A glutamate, a charged residue beside a patch of small alanines, stands out on one helix of the target, a winged helix-turn-helix domain-containing protein from Gilvibacter. All structures and binding outcomes described here came from a model, and none was measured.

Target sequence: MSLEIKSRIWIEKDGQTLLGHGRVQLLAAIEATGSLSAAAKSISLSYKKAWRLLDEMNTTAATPLVVTSVGGKDGGGAQLTEAGTQIVASFNHIRSECDKLLDQLSKQLPPA

Starting nanobody (VHH): QVQLVESGGGLAQAGGSLRLSCAASGRISSNYVMAWFRQPPGKEREFVAAGRFSDGFTYYADSVKGRFTISRDNAKNTVYLQMNSLKPEDTAVYYCAAGRGGRWRDESAYKYWGQGTQVTVSS

Here is the predicted structure of the unmutated complex.
């Protein structure tokens, strides 16, 4: 019988949420699809909510994490900036290091 | 520097299942996107599924969504494609691929490619 420590992490800037699991998933979806509309669909998120999260991230970040283009038939494109790509990679690395530490600390819990 | 080897292909009946494996030799960063592409007879190679296991995001072609599942065995450095409810149109050579990013549907996103494994689905 083993116990596991679980955690949820997010990054704030000036008291505002910048990035967490949900926003990382949206950024990954934008990267995979090249479109905010397709990204939202792929993670079962409304377009309106996806747009709001993207706007909040871009407003909170020091430089935009996502750029959009005025589109034709498909409503425009979206792609991560270099800053967006870097912060996603950093968040994922930090998440992984936290998980490793929590795995080790879980072994120190009293047996159940 | 990375080699990808597919296995698990073969013959299946329509409605059946197969599980493809892609073993990676060498280090693949958790930030790599791992993908499956397929080339049906007489057609161009097309995207099937991809995942980035550092954040757990997966993405599927519409034609396989709900039937195919991409996953990873953390201990074995191996990516799987579970194919359920197989159809004759799933007949193709399946390729495993790995890359650091870009649009996941595009072959240009992937630096490393396997040799392919044949999947044949009969009625």
């Amino acid at each position: 019988m083993s116990l596991e420590i679980k955690s949820r992490i997010w990054i704030e800037k000036d008291g505002q949420t910048l990035l967490g699991h949900g926003r990382v998933q949206l950024l990954a979806a934008i990267e995979a699809t090249g479109s905010l509309s397709a990204a939202a669909k792929s993670i079962s998120l409304s377009y309106k909510k996806a747009w709001r999260l993207l706007d909040e991230m871009n407003t909170t970040a020091a430089t935009p994490l996502v750029v959009t283009s005025v589109g034709g038939k498909d409503g425009g494109g979206a792609q991560l900036t270099e800053a967006g790509t870097q912060i996603v990679a950093s968040f994922n690395h930090i998440r992984s290091e936290c998980d490793k530490l929590l795995d080790q600390l879980s072994k120190q819990l009293p047996p159940a | 520097q990375v080699q990808l080897v597919e296995s698990g292909g073969g013959l299946a009946q329509a409605g059946g299942s197969l599980r493809l494996s892609c073993a990676a030799s060498g280090r693949i960063s958790s930030n790599y996107v791992m993908a499956w592409f397929r080339q049906p007879p007489g057609k161009e190679r097309e995207f099937v599924a991809a995942g980035r296991f550092s954040d757990g995001f997966t993405y599927y072609a519409d034609s396989v969504k709900g039937r195919f599942t991409i996953s990873r065995d953390n201990a074995k450095n191996t990516v799987y494609l579970q194919m359920n409810s197989l159809k004759p149109e799933d007949t193709a050579v399946y390729y495993c691929a790995a890359g650091r990013g870009g649009r996941w549907r595009d072959e240009s996103a992937y630096k490393y490619w396997g040799q392919g494994t044949q999947v044949t689905v009969s009625s």

Residues are numbered sequentially along each chain, not by an antibody scheme. In the binder's CDR2, Arg52 formed a salt bridge with that glutamate, target Glu31, while Ser54, Asp55, Phe57 and Tyr59 lay against the target's helices. Arg103 and Trp104 made contact from CDR3. Each mutant was made from, and compared with, the best design so far, called the incumbent.

## Mutant 1: Arg52 and Arg103

Introducing Arg52→Tyr and Arg103→Thr into the binder greatly decreased its predicted affinity. Arg52 had paired with target Glu31, and Arg103 had rested on target Gly34. The mutant could not be placed reliably, and the pair did not reveal which substitution was responsible.

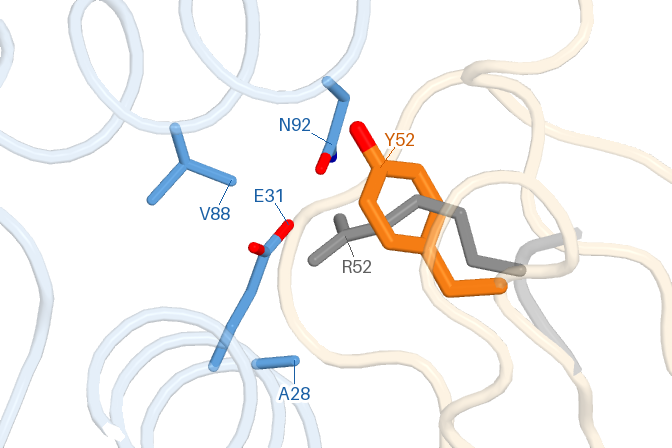
Arg52→Tyr overlaid on the earlier pose near target Glu31, with the old side chain gray, the new one orange and target residues blue. Here and below, any dashes link polar atoms that lie close in one sampled model; the text goes by what most predictions agree on, which may be fewer bonds.

## Mutant 2: Phe57 and Tyr59

With Phe57→Tyr and Tyr59→Ser, interaction was predicted to be strongly disfavoured. Phe57 had covered target Ala28, Ala29 and Ile43, and Tyr59 target Ala32, Thr33 and Ser42. No dependable pose emerged. Either adding a hydroxyl over nonpolar surface or removing a ring could have been costly.

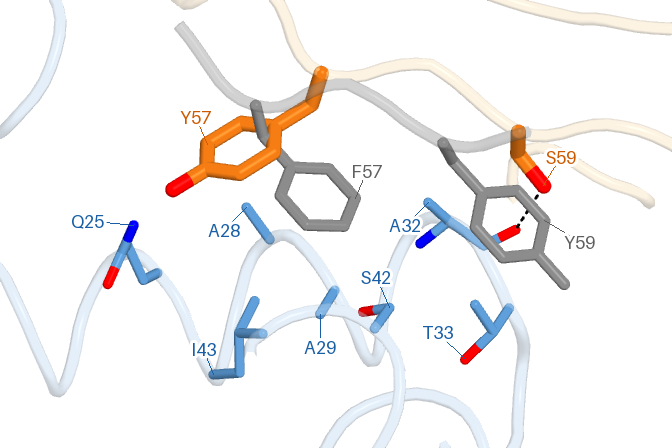
Phe57→Tyr and Tyr59→Ser beside target Ala28, Ala29, Ala32 and Thr33.

## Mutant 3: Tyr59

Our model estimated that Tyr59→Asp sharply diminished binding, leaving the complex uncertain. A short, charged aspartate probably could not replace the ring's broad contact with target Ala32, Thr33 and Ser42.

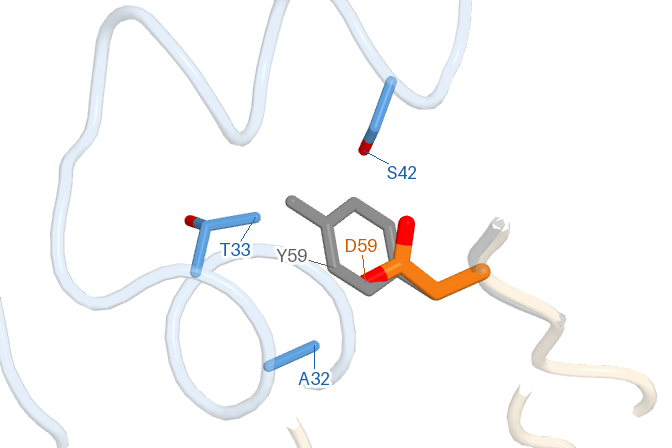
Tyr59→Asp overlaid on the earlier pose near target Ala32, Thr33 and Ser42.

## Mutant 4: Gly101

Introducing Gly101→Pro into CDR3 left predicted affinity about unchanged. Glycine had only grazed target Glu31, and proline made no consistent contact. Binder Asp55 lost a backbone hydrogen bond to target Gln25 at no evident cost. The starting design remained the incumbent.

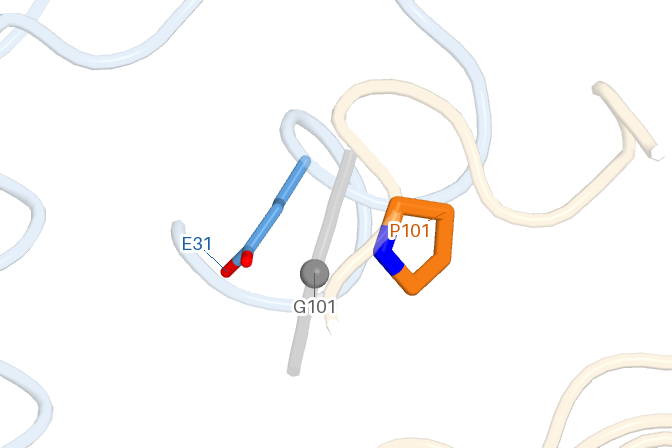
Gly101→Pro near target Glu31.

## Mutant 5: Gly102

Under Gly102→Gln, the modelled interaction was strongly favoured. Where glycine had merely brushed target Glu31, glutamine packed against it, reached target Gln79 and Leu80 on a strand, and hydrogen-bonded to the Leu80 backbone. Its length and amide tip seemed well suited to bridging helix and strand.

Binder Arg103 also gained a backbone-to-backbone hydrogen bond with target Glu31, although binder Asp55 lost its bonds to target Gln25 and Asn92. This mutant became the incumbent.

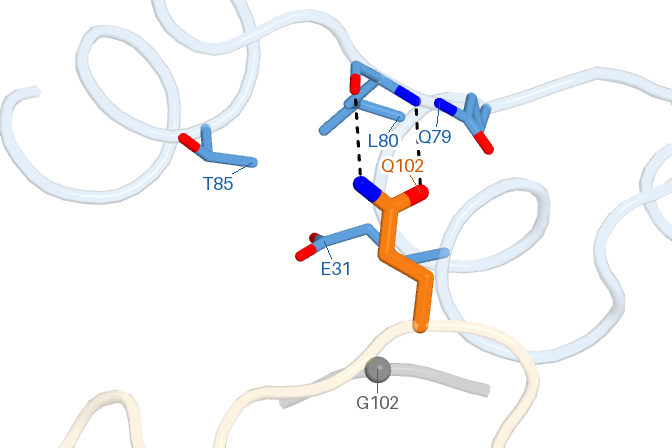
Gly102→Gln among target Glu31, Gln79, Leu80 and Thr85.

## Mutant 6: Trp104

Our model estimated that Trp104→Tyr severely diminished binding. Tryptophan had packed against target Glu31 and Ala32, with a hydrogen bond between its backbone and that of Ala32. The mutant had no trustworthy pose, perhaps because the smaller ring supported this arrangement less well.

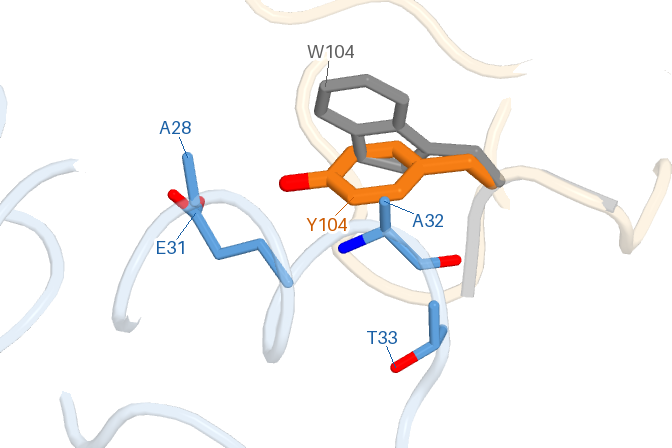
Trp104→Tyr overlaid on the earlier pose near target Glu31 and Ala32.

## Mutant 7: Ser54

Introducing Ser54→Leu made little difference to predicted affinity. Leucine gave up serine's hydrogen bond to target Asn92 but packed against both Asn92 and target His93, while binder Asp55 regained its bond to Asn92. These changes may have cancelled out, and the substitution was not retained.

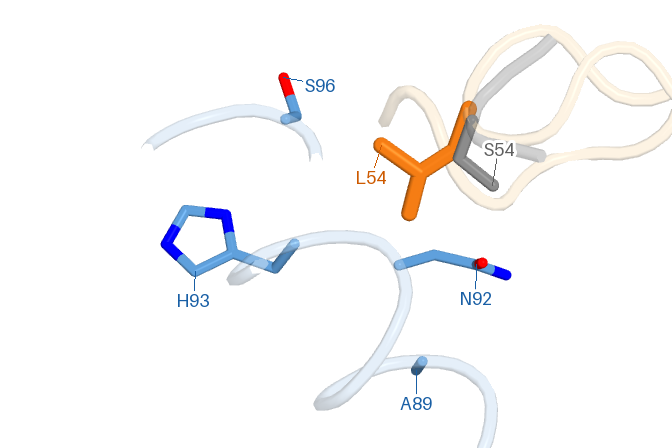
Ser54→Leu beside target Asn92 and His93.

## Mutant 8: Arg105

Under Arg105→Thr, the computed interaction was essentially unaffected. Both side chains only skimmed target Ala32, suggesting a peripheral position. Some contacts shifted elsewhere, and the incumbent stayed.

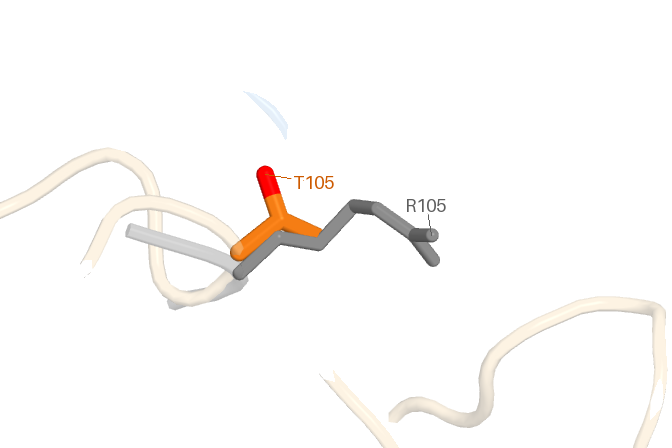
Arg105→Thr, with no target residue close enough to draw.

## Mutant 9: Asp55

Our model estimated that Asp55→Leu greatly diminished binding. Aspartate had lain against target Asn92, whereas the mutant could not be positioned with confidence. A bulkier, nonpolar side chain may have fitted poorly beside that polar amide.

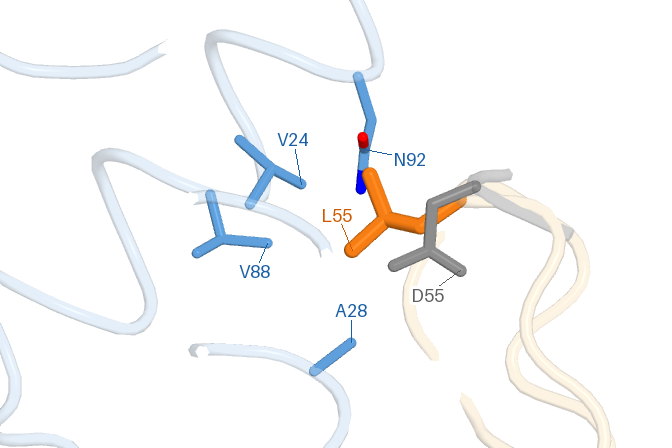
Asp55→Leu overlaid on the earlier pose near target Ala28 and Asn92.

## Mutant 10: Arg52

Introducing Arg52→Tyr alone greatly decreased predicted affinity and left no reliable pose. Neutral tyrosine cannot form arginine's salt bridge with target Glu31, so that charge pair appeared to anchor the interface.

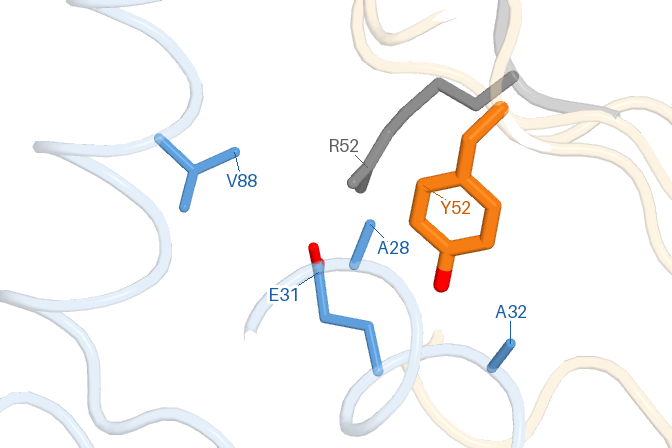
Arg52→Tyr overlaid on the earlier pose near target Ala28, Glu31 and Ala32.

## Mutant 11: Arg103

Under Arg103→Thr alone, interaction was predicted to be heavily disfavoured, with no settled pose. Arginine had bonded to target Glu31 backbone to backbone, which threonine could in principle also do, so that contact did not explain the loss.

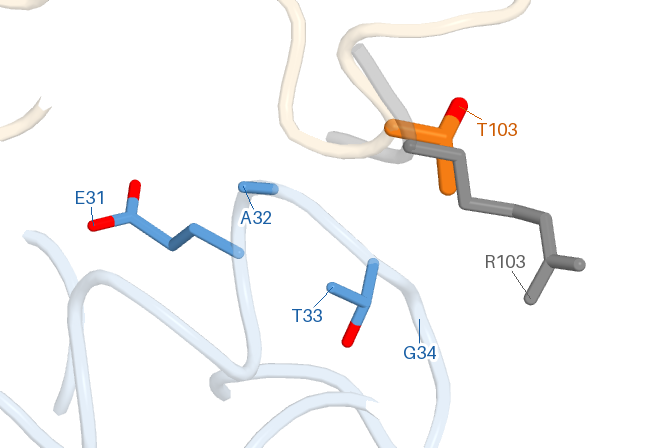
Arg103→Thr overlaid on the earlier pose near target Glu31 and Gly34.

## Mutant 12: Arg103

Our model estimated that Arg103→Trp also sharply diminished binding, again without a credible pose. Since both a small and a large replacement fared badly, arginine's charge or flexibility may have mattered beyond its backbone bond to target Glu31.

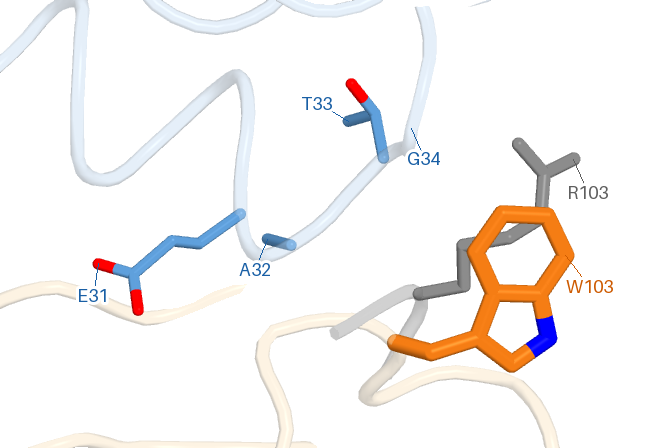
Arg103→Trp overlaid on the earlier pose near target Glu31 and Gly34.

## Mutant 13: Ser54 and Gly56

Introducing Ser54→Leu and Gly56→Leu increased predicted affinity. Leu54 still packed against target Asn92 and traded serine's bond to it for a backbone hydrogen bond with target Arg95. Leu56 lightly touched Arg95, where glycine had made no lasting contact, while binder Phe57 lost contact with target Ala32 and Ile43.

Because Ser54→Leu alone had been neutral, the gain seemed to require Leu56, whether by itself or in partnership. Both were carried into the new incumbent.

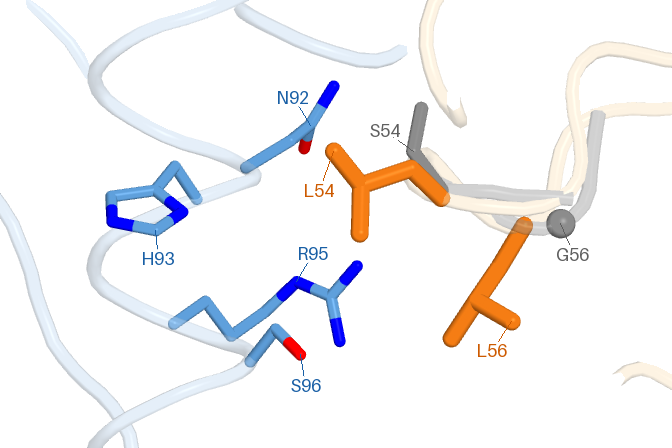
Ser54→Leu and Gly56→Leu beside target Asn92, His93 and Arg95.

## Mutant 14: Asp55 and Trp104

With Asp55→Trp and Trp104→Tyr, the modelled interaction was strongly disfavoured and the pose uncertain. The old side chains had met target Asn92 and target Glu31 and Ala32, respectively. Tyr104 had already been damaging alone, so Trp55 could not be judged.

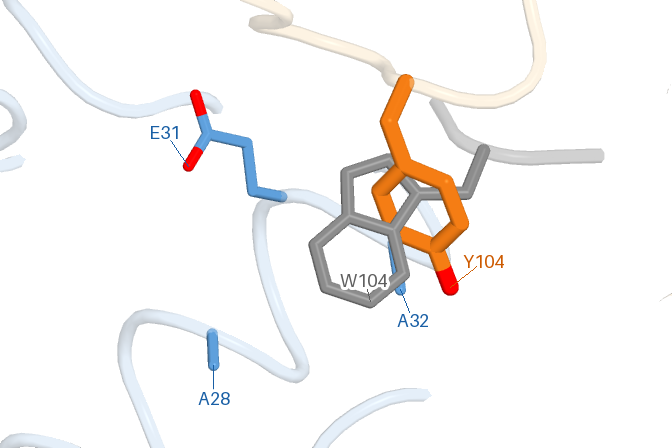
Trp104→Tyr beside target Ala28, Glu31 and Ala32.

## Mutant 15: Leu54 and Trp104

Our model estimated that Leu54→Ser with Trp104→Tyr greatly diminished binding. No convincing pose preserved leucine's contacts with target Asn92 and Arg95, or tryptophan's with target Glu31 and Ala32. Tyr104 could have accounted for this, leaving the reversion's effect unknown.

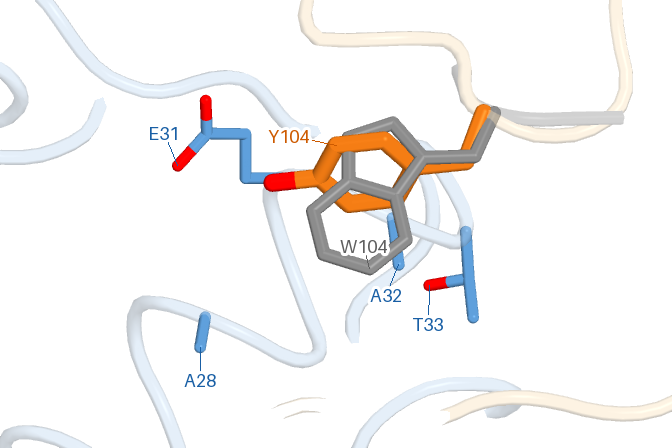
Trp104→Tyr overlaid on the earlier pose near target Glu31, Ala32 and Thr33.

## Mutant 16: Tyr59

Introducing Tyr59→His steeply decreased predicted affinity, and the placement became unreliable. Tyrosine had covered target Ala32 and Thr33. Histidine is aromatic but, like aspartate, smaller and more polar, suggesting that this patch needed a larger, more hydrophobic ring.

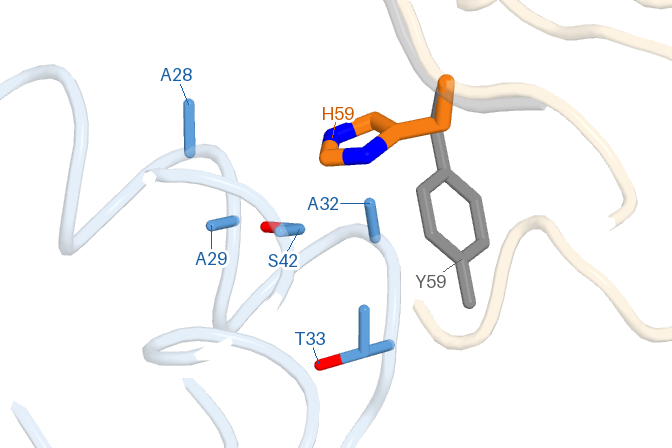
Tyr59→His overlaid on the earlier pose near target Ala32, Thr33 and Ser42.

## Mutant 17: Gln102

Under Gln102→Arg, interaction was predicted to be disfavoured. Arginine only grazed target Glu31 and Gln79, losing glutamine's packing and its bond to the backbone of target Leu80. Binder Arg103 also lost a hydrogen bond to the backbone of target Gly34. Fit apparently counted for more here than an extra positive charge near Glu31.

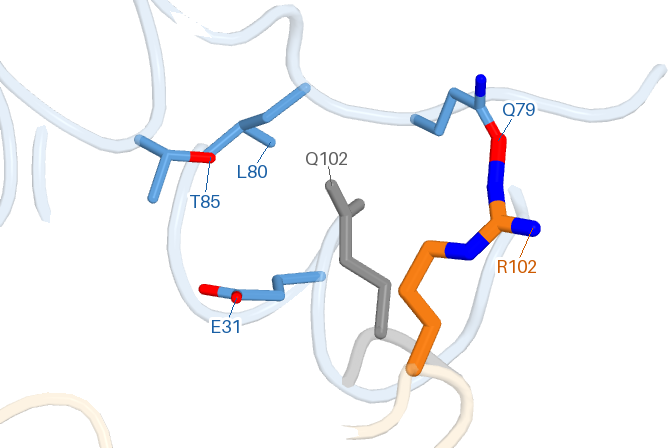
Gln102→Arg among target Glu31, Gln79 and Leu80.

## Mutant 18: Asp55 and Trp104

Our model estimated that Asp55→Ser with Trp104→Tyr severely diminished binding. Aspartate's contact with target Asn92 and tryptophan's with target Glu31 and Ala32 gave way to an unresolved complex. As before, Tyr104 obscured its partner's effect.

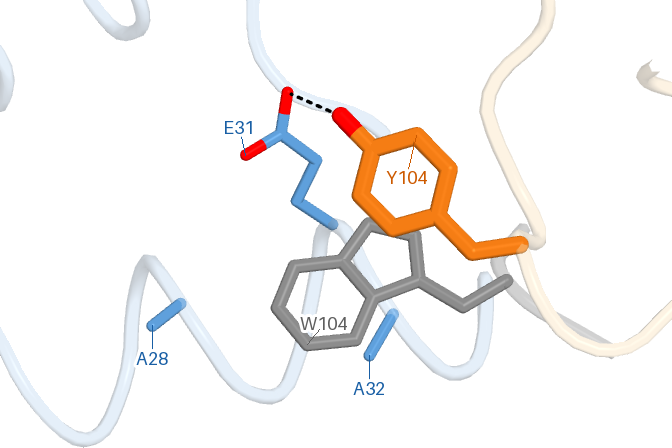
Trp104→Tyr near target Ala28, Glu31 and Ala32.

## Mutant 19: Asp55

Introducing Asp55→Ser alone increased predicted affinity, which pointed to Tyr104 as the cause of the previous loss. Aspartate had packed against target Asn92, whereas serine only brushed Asn92 and target Arg95. Binder Leu54 gained contact with target His93, and binder Phe57 with target Gln25 and Ala32. A small, neutral side chain may have let its neighbours settle closer, unlike the bulkier leucine. This mutant became the incumbent.

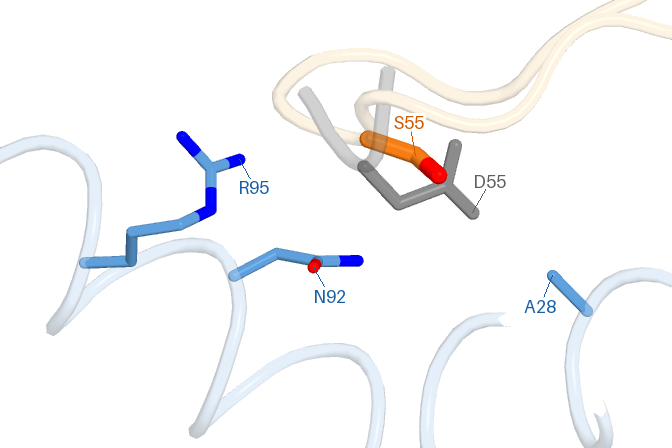
Asp55→Ser beside target Ala28, Asn92 and Arg95.

## The resulting design

The best design overall carried Ser54→Leu, Asp55→Ser, Gly56→Leu and Gly102→Gln. It was predicted to bind far better than the starting nanobody, through a confidently modelled interface.

Final sequence: QVQLVESGGGLAQAGGSLRLSCAASGRISSNYVMAWFRQPPGKEREFVAAGRFLSLFTYYADSVKGRFTISRDNAKNTVYLQMNSLKPEDTAVYYCAAGRGQRWRDESAYKYWGQGTQVTVSS

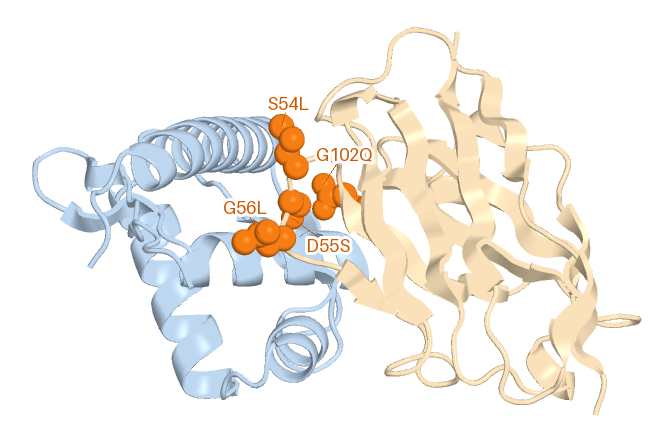
The whole final complex, with the target pale blue, the binder pale orange and side chains that differ from the start as orange spheres.

## What the target wants

The predictions favoured surrounding target Glu31 with binder Arg52 for a salt bridge, Arg103 for a backbone bond and contact with target Gly34, and Gln102 to reach the backbone of target Leu80. The adjoining alanine-rich surface suited large rings at binder Phe57, Tyr59 and Trp104, although Phe57 was never varied alone. Toward target Asn92, His93 and Arg95, they favoured binder leucines at 54 and 56 flanking a small, polar Ser55.

Binder positions 101 and 105 tolerated the substitutions tried, without benefit. The predictions argued against tyrosine at 52, threonine or tryptophan at 103, smaller polar residues at 59, tyrosine at 104, leucine at 55 and arginine at 102.